Changing side chains on a minibinder for the UPF0102 protein DW741_03925

The target is DW741_03925, a UPF0102 family protein from Eubacteriales, and the sequence used here may be one domain of it. The binding site runs along a helix and takes in the loop and strand that follow.

Target sequence: MNTTLAGKRGEALAAEYLRKKGYTLLEAGYRSRYGEIDLIVKKRGIVAMVEVKSRKSDRFAKALEAVDAHKQQRLRLTALQWLGEQEKPPQIRFDVIEVYPGGEIHHLENAFE

The starting binder has 76 residues: MKEQFSIVEQLLKLVKESPNLSVEELKELFEVGLKAVGKRHPKLYEKFSKKVKNIKSPKDVKKIIKAMEKYLKELQ

A model of the two together, with the target as the first chain:
Amino acid sequence: MNTTLAGKRGEALAAEYLRKKGYTLLEAGYRSRYGEIDLIVKKRGIVAMVEVKSRKSDRFAKALEAVDAHKQQRLRLTALQWLGEQEKPPQIRFDVIEVYPGGEIHHLENAFE
Amino acid sequence: MKEQFSIVEQLLKLVKESPNLSVEELKELFEVGLKAVGKRHPKLYEKFSKKVKNIKSPKDVKKIIKAMEKYLKELQ
């Protein structure tokens, strides 16, 4: 879970957006020794591991986050831990939600493998 | 025994669908995935743990993928 006020607000906006889109929230701030998944949500039997990105309308910030391959791996490892805790492990995917200062949401399904 | 969403199936999916991962990153996925699966499938952990620890090349990764796929087939 992001502990800054801006990050907490972004995660709350993302969670509300997902709820309105029909997702059920399973976890907020799920942690492993490898990393943290901001939101874990479910819709129609598929579980999305969601990374929430708060944007300051700076277009350079978007370009910088496109190269965060190590974060992607930490998310995969953490998702495997979560799967190991499930009695009936579901199919998962990795999503990114971008939150802009005015509250605009961009939801990128299957942002990486 | 058709658990379509088993951890082993999810692990193999991550490994096979992430073509840009290094051998070291793929090894890490296998190590963590086996640990997660060992709680409910200790025989699978025992069968593969040493092979995963000994991954050193893409050839080793391919062999383990094929061996795990065969194991899943035998569970049917």

The binder's first two helices face target Gln73, Arg76, Leu77, Leu80 and Leu83 on the helix, Pro89 and Gln91 in the loop, and Ile92 and Phe94 on the strand. Structures and outcomes alike are computed, with each effect judged from a predicted interface and nothing measured in a lab. All changes are to the binder, and each variant is compared with the baseline, the best design so far.

The first variant is I7L/E28Q. Ile7, in helix 1, rests against target Leu83 and Pro89, while Glu28, in helix 2, forms a salt bridge with target Arg74 and touches Leu77. The modelled interface improves, and both changes enter the baseline. Leu7 keeps the same partners, Gln28 stays on Leu77 and trades the salt bridge for a hydrogen bond to Gln73, and binder Glu3 now meets target Lys88. The salt bridge appears dispensable, but neither change can be credited alone.

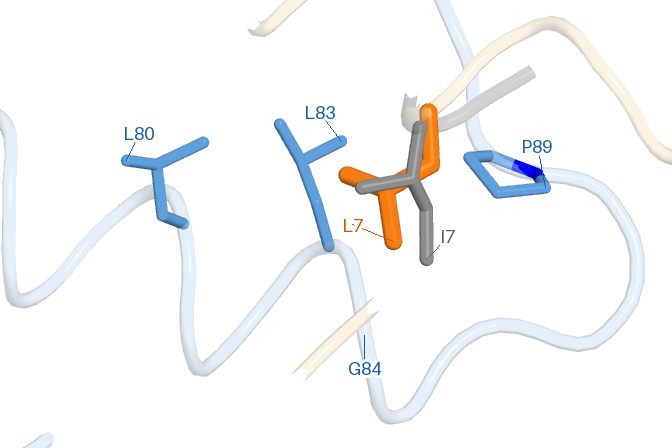
I7L beside target Leu80, Leu83, Gly84 and Pro89, with the old side chain gray, the new one orange and target residues blue. Here and below, any dashes link polar atoms that lie close in one sampled model; only those that persist from model to model count as bonds in the text.

L29Y replaces a helix 2 leucine lying against target Gln73 and Arg76. Predicted affinity decreases sharply. Tyr29 adds contact with Leu77 and a hydrogen bond to Arg76, but binder Leu11 leaves target Leu80, and binder Ser18 and Glu25 lose their hydrogen bonds to the target. The larger ring probably pushes its neighbors out of position.

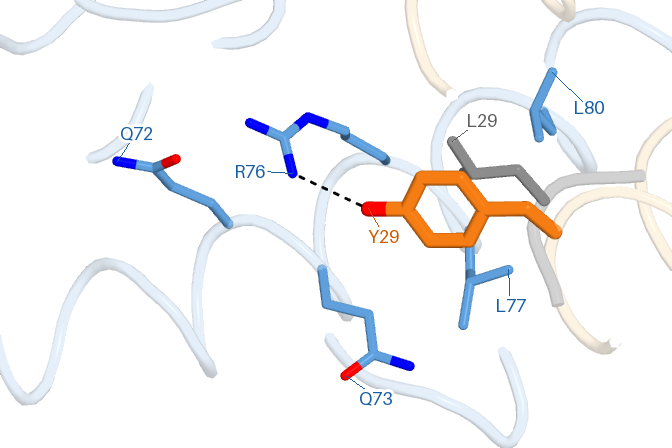
L29Y among target Gln73, Arg76, Leu77 and Leu80.

Q10D alters helix 1, where Gln10 touches target Leu83 and Gln91 and hydrogen bonds to the backbone of Pro90. The variant scores far below the baseline, and no reliable binding arrangement emerges. Aspartate is shorter and lacks glutamine's amide donor, so it plausibly cannot serve the target backbone in the same way.

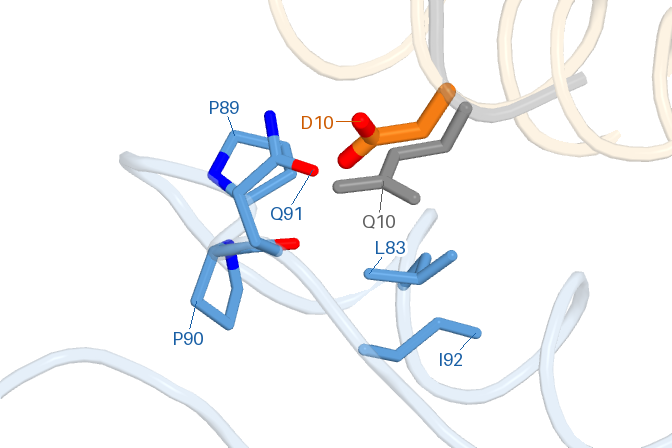
Q10D laid onto the earlier design's pose, near target Leu83, Pro90 and Gln91.

L14V/L29K changes a leucine in each helix. Leu14 sits on target Leu80 and Phe94, and Leu29 on Gln73 and Arg76. Predicted binding is greatly reduced, leaving the binder's placement uncertain. Valine has less reach, and lysine brings a positive charge toward Arg76, so either could be responsible.

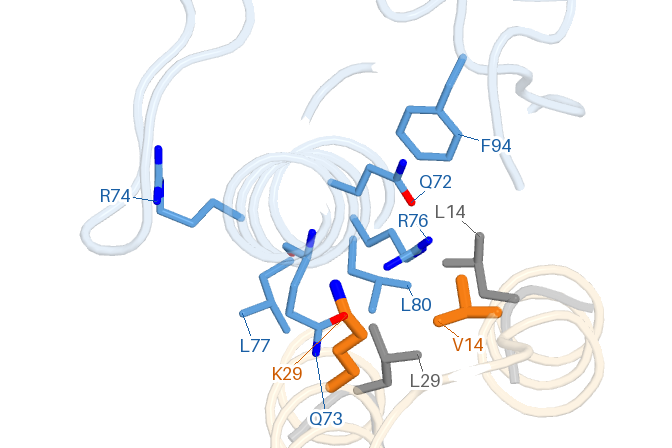
L14V/L29K laid onto the earlier design's pose, with target Gln73, Arg76, Leu80 and Phe94.

Q28F puts an aromatic ring where Gln28 hydrogen bonds to target Gln73 and touches Leu77. The modelled interface deteriorates badly, with no trustworthy pose to inspect. Both glutamate and glutamine fit here, which suggests that the position suits a flexible polar side chain better than a rigid ring.

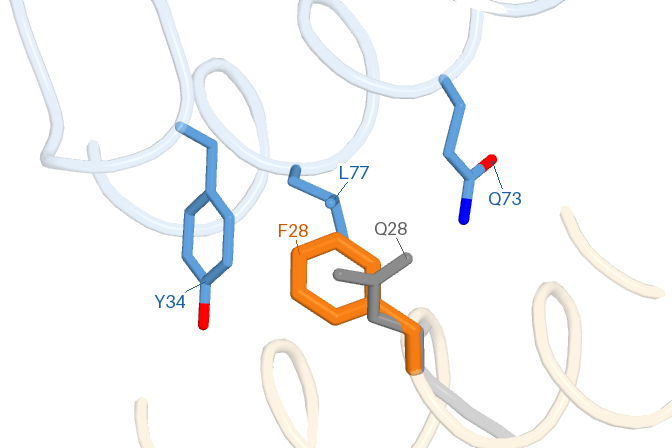
Q28F laid onto the earlier design's pose, near target Tyr34, Gln73 and Leu77.

With L7R, the leucine against target Leu83 and Pro89 becomes arginine. Predicted affinity decreases steeply, and the binder finds no dependable position. Those target residues form a nonpolar patch that accepts isoleucine or leucine, and it probably offers a charged group little in return for shedding water.

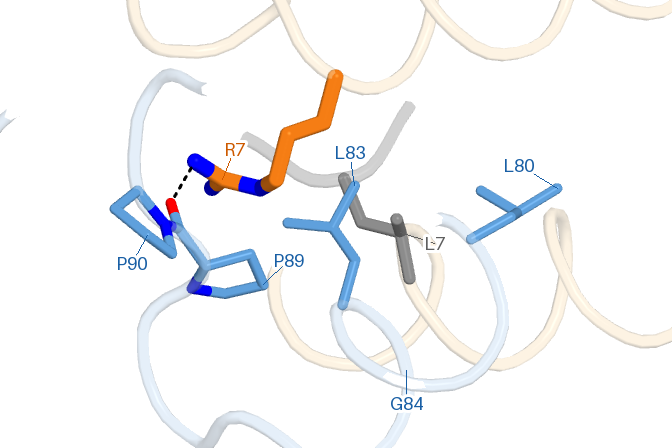
L7R beside target Leu83, Gly84 and Pro89.

Q10S/R40Y alters two residues that hydrogen bond to the target backbone, Gln10 at Pro90 and Arg40, in helix 2, at Gly84 and Gln86. This pair scores far below the baseline. Ser10 only grazes Leu83 and Pro89, and Tyr40 hardly reaches Gly84. The missing hydrogen bonds are a likely cause, though the cost cannot be divided between the changes.

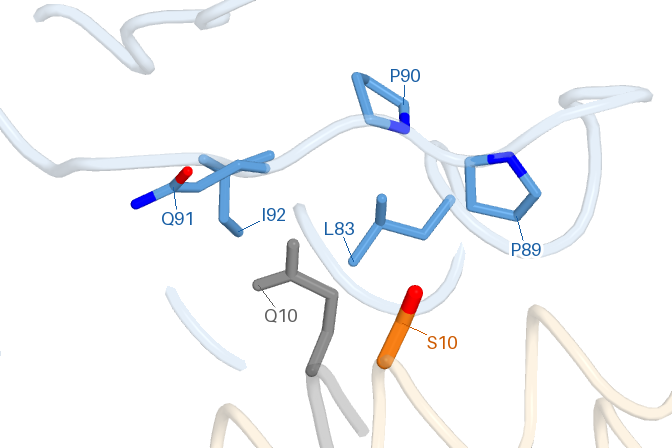
Q10S near target Leu83, Pro89, Pro90 and Gln91.

S18D/Q28Y changes Ser18, a loop residue hydrogen bonded to the backbone of target Glu113, together with Gln28, which meets Gln73 and Leu77. Predicted binding is much reduced, and the modelled placement is too uncertain to read. Aspartate may be repelled by Glu113, while tyrosine resembles the phenylalanine already tried at position 28. Either might be enough.

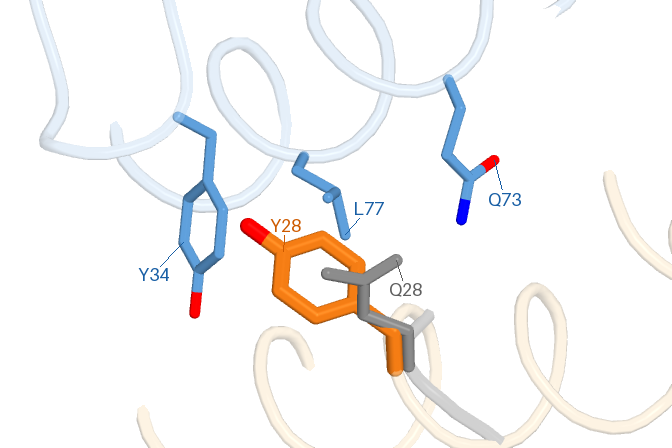
Q28Y laid onto the earlier design's pose, near target Tyr34, Gln73 and Leu77.

S18A removes the hydroxyl from that same serine, the partner of target Glu113. Predicted affinity increases, and S18A joins I7L/E28Q in the baseline. The hydrogen bond is gone and binder Glu17 loses its close contact with Glu113, but Ala18 and binder Leu14 now both lie against target Arg76. A small nonpolar residue may let this end of helix 1 settle along the arginine, whose side chain offers hydrocarbon surface as well as charge.

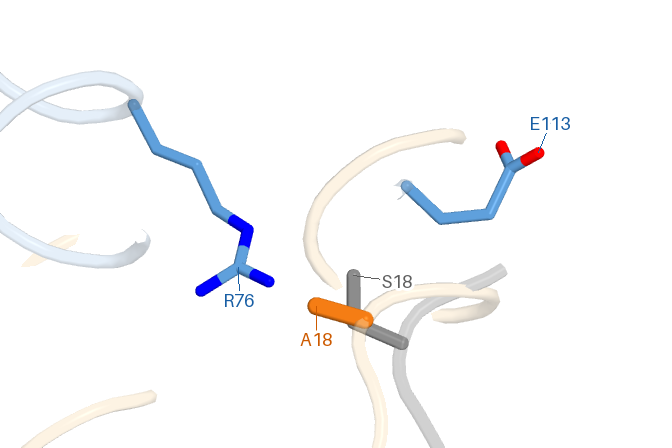
S18A with target Arg76 and Glu113.

F5L/L14I changes Phe5, a loop residue that brushes target Pro89, and Leu14, which now touches Arg76, Leu80 and Phe94. Predicted binding is essentially unchanged, so the baseline stays. Leu5 has no lasting target contact, and Ile14 keeps Arg76 and Leu80 but loses Phe94. Other contacts appear, including a salt bridge from binder Lys13 to target Glu113, and may compensate. Position 14 seems to tolerate another aliphatic residue of the same size.

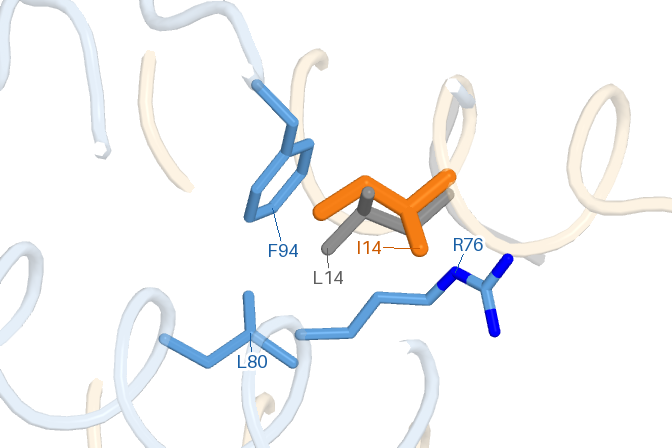
L14I against target Arg76, Leu80 and Phe94.

L29Y is now made on the baseline containing Ala18, where Leu29 touches target Gln73, Arg76 and Leu77. The modelled interface deteriorates severely. Tyr29 keeps these partners and reaches Leu80, but binder Leu11 again loses Leu80. Touching more of the target evidently need not help, perhaps because the ring disturbs the fit between the helices.

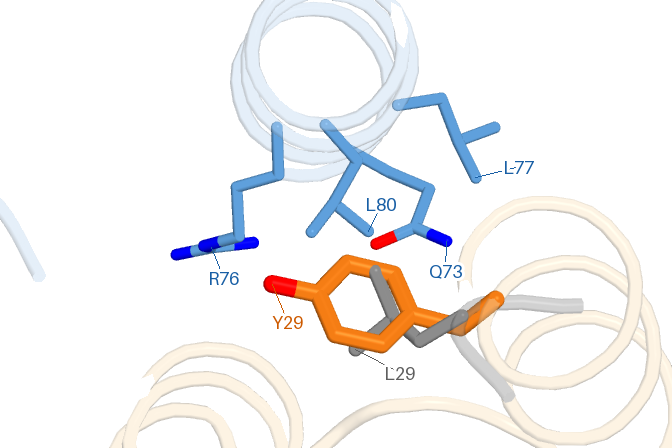
L29Y on the Ala18 baseline, with target Gln73, Arg76, Leu77 and Leu80.

A36L enlarges a helix 2 alanine that has only glancing contact with target Leu80 and Gly84. It scores far below the baseline. Leu36 does settle on Leu80, and binder Leu7 gains Gly84, but Ala18 comes off target Arg76 and Arg40 comes off Glu87. The space beside the alanine is probably too tight to take a leucine without shifting the binder.

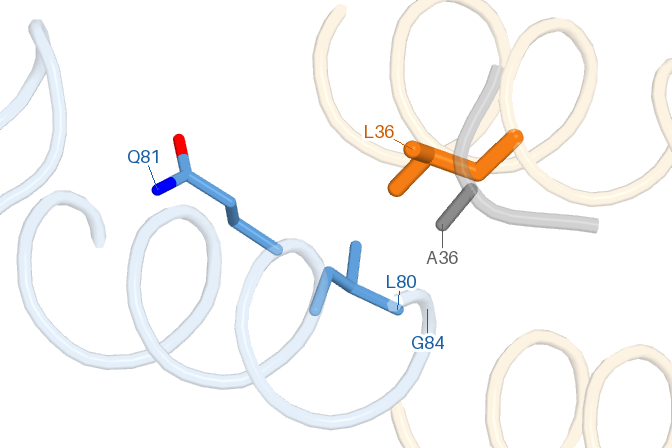
A36L facing target Leu80, Gln81 and Gly84.

Q10W places the largest side chain where Gln10 meets target Leu83, Gln91 and the Pro90 backbone. The result is a large decrease in predicted affinity. Trp10 lies against Leu80, Leu83 and Ile92, but the backbone hydrogen bond is absent and binder Leu14 loses target Phe94. Taken with the aspartate and serine variants, this suggests a need for glutamine's particular length and polar tip.

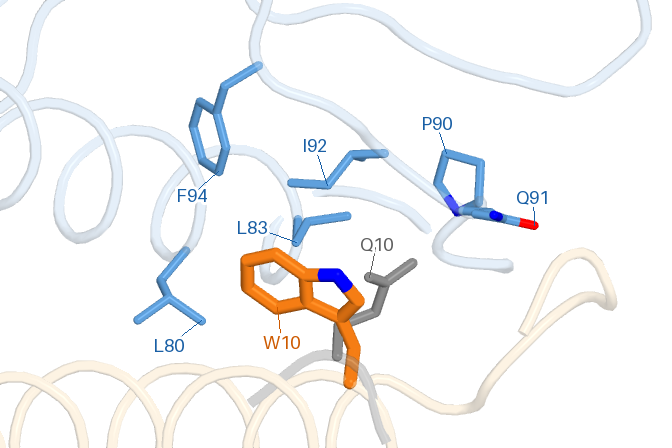
Q10W among target Leu80, Leu83, Pro90, Gln91 and Ile92.

E3G/L29Y pairs a change at Glu3, a loop residue with no persistent target contact in this baseline, with tyrosine in place of the leucine on target Gln73, Arg76 and Leu77. Predicted binding is strongly reduced. Gly3 skims Pro89, and Tyr29 keeps only Arg76 and Leu77. Binder Leu14 loses Arg76 and Phe94, and Ala18 also leaves Arg76. The tyrosine is the likely cause, given its effect when introduced alone.

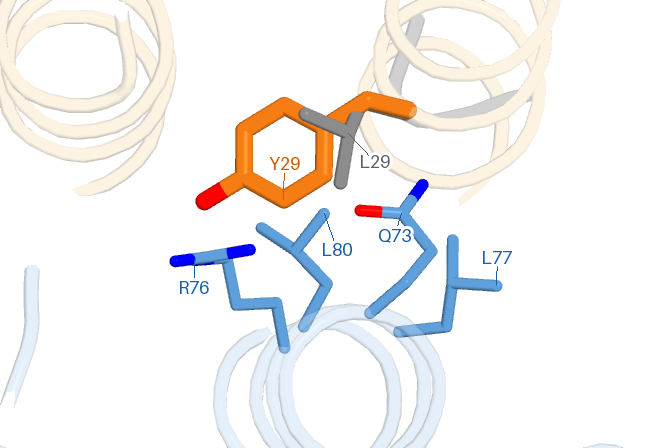
L29Y beside target Gln73, Arg76, Leu77 and Leu80.

K51A shortens a helix 3 lysine that makes no steady contact with the target. The variant scores about level with the baseline and is not carried forward. Ala51 also stays clear of the target, so little effect is expected. The salt bridge from binder Lys13 to target Glu113 reappears without evident benefit.

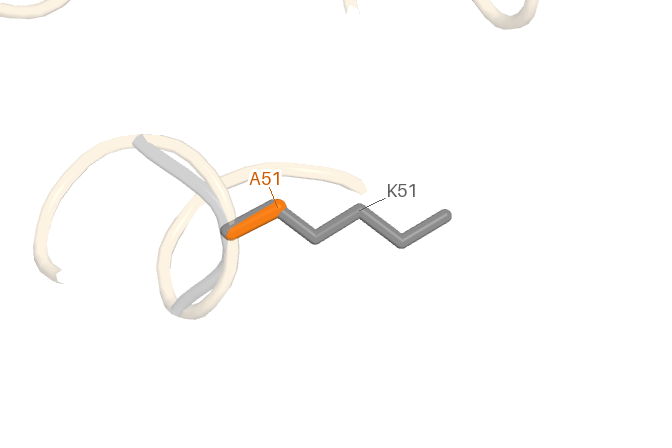
K51A, with no target residue close enough to be drawn.

F5L by itself replaces the phenylalanine that lightly touches target Pro89. The modelled interface holds about steady, and the baseline is retained. Leu5 makes no consistent target contact, so the ring seems to contribute little. By inference, L14I was also close to neutral in the earlier pair.

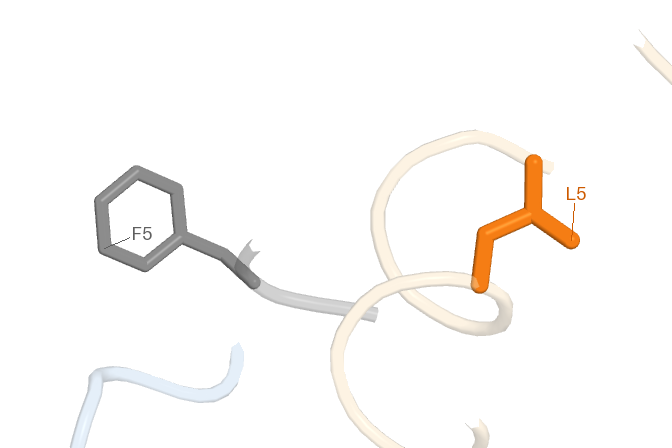
F5L with the old binder laid onto the new pose and no target residue close enough to be drawn.

P19H/R40K changes Pro19, a loop residue just within reach of target Arg76 and Glu113, and Arg40, which hydrogen bonds to the Gly84 and Gln86 backbone and leans on Glu87. Predicted affinity decreases, though less than in the other losses. His19 has no lasting target contact, while Lys40 bonds to the backbone of Gln86 and Glu87 and no longer to Gly84. Lysine may only partly replace arginine's broad set of donors, but losing the proline could also reshape the binder's loop.

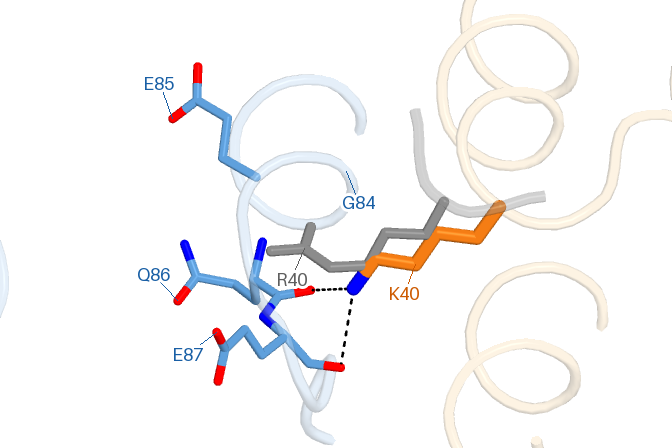
R40K beside target Gly84, Glu85, Gln86 and Glu87.

E25I changes a helix 2 glutamate that shares a backbone hydrogen bond with target Gln73. The modelled interface deteriorates markedly. Ile25 touches Gln73 without that bond, binder Leu29 loses Gln73, Ala18 loses Arg76, and Arg40 loses its bond to Gly84. A branched nonpolar side chain may shift how helix 2 sits, although the contacts do not show why the effect spreads so far.

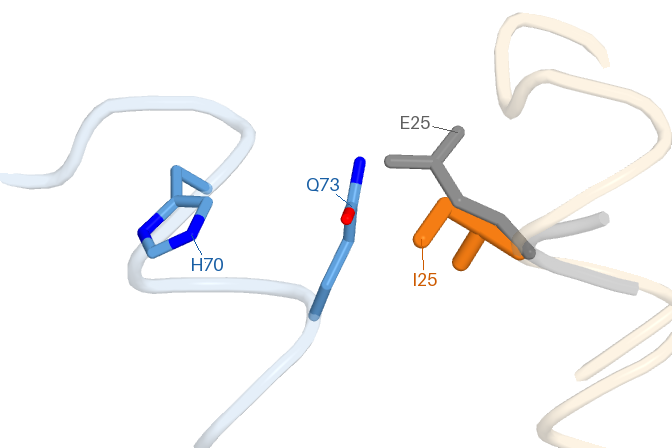
E25I near target His70 and Gln73.

E3G alone removes the side chain of Glu3, which has no regular partner on the target. Predicted binding is about the same, and the change is not kept. Gly3 makes only faint contact with target Pro89. This supports attributing the loss in E3G/L29Y to the tyrosine.

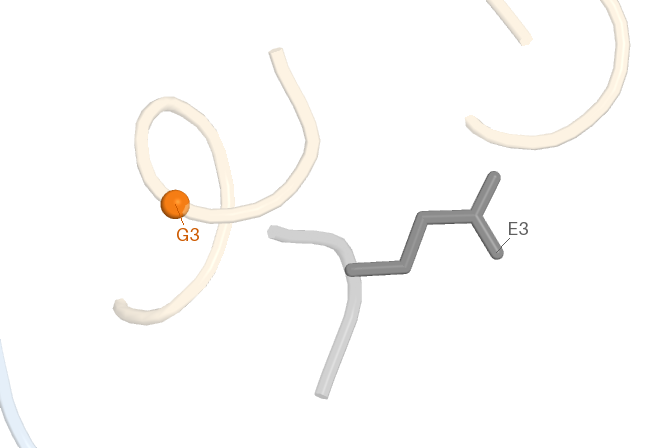
E3G with the old binder laid onto the new pose and no target residue close enough to be drawn.

The best design overall is I7L/S18A/E28Q, which scores above the starting binder and has a confidently predicted interface.

Final sequence: MKEQFSLVEQLLKLVKEAPNLSVEELKQLFEVGLKAVGKRHPKLYEKFSKKVKNIKSPKDVKKIIKAMEKYLKELQ

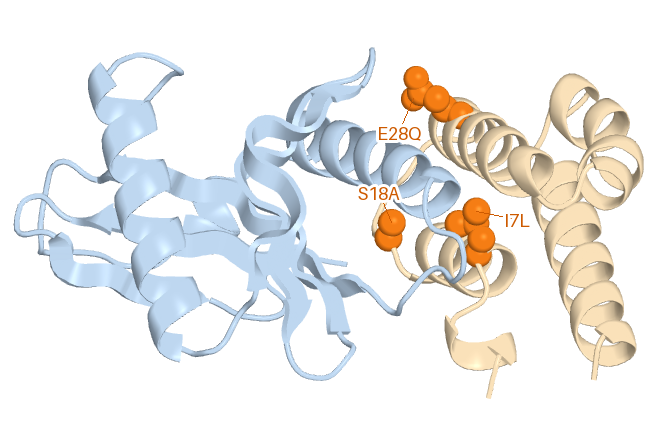
The final complex, with the target pale blue, the binder pale orange and side chains that differ from the start shown as orange spheres.

For this target, the predictions favor a close aliphatic fit along the helix from Gln73 to Leu83. Binder Leu7 covers target Leu83 and Pro89, Leu11 and Leu14 meet Leu80, Leu29 lies on Gln73, Arg76 and Leu77, and Val32 touches Tyr34, Leu77 and Leu80. Leu11 and Val32 were never varied, and position 14 appears to accept isoleucine. Alanine is favored at position 18, beside target Arg76, and at position 36, where room seems limited.

Around this core, the predictions favor keeping binder Gln10 for its hydrogen bond to the target backbone, Glu25 beside target Gln73, and a flexible polar residue such as glutamine at position 28. Arginine is the safer choice at position 40, although it was only changed alongside other residues. Binder positions 3, 5 and 51 matter little for the replacements tried. The predictions argue against aromatic rings at positions 10, 28 and 29, arginine at 7, aspartate at 10, isoleucine at 25 and leucine at 36. Extra bulk that gains a local contact here tends to cost others elsewhere in the modelled interface.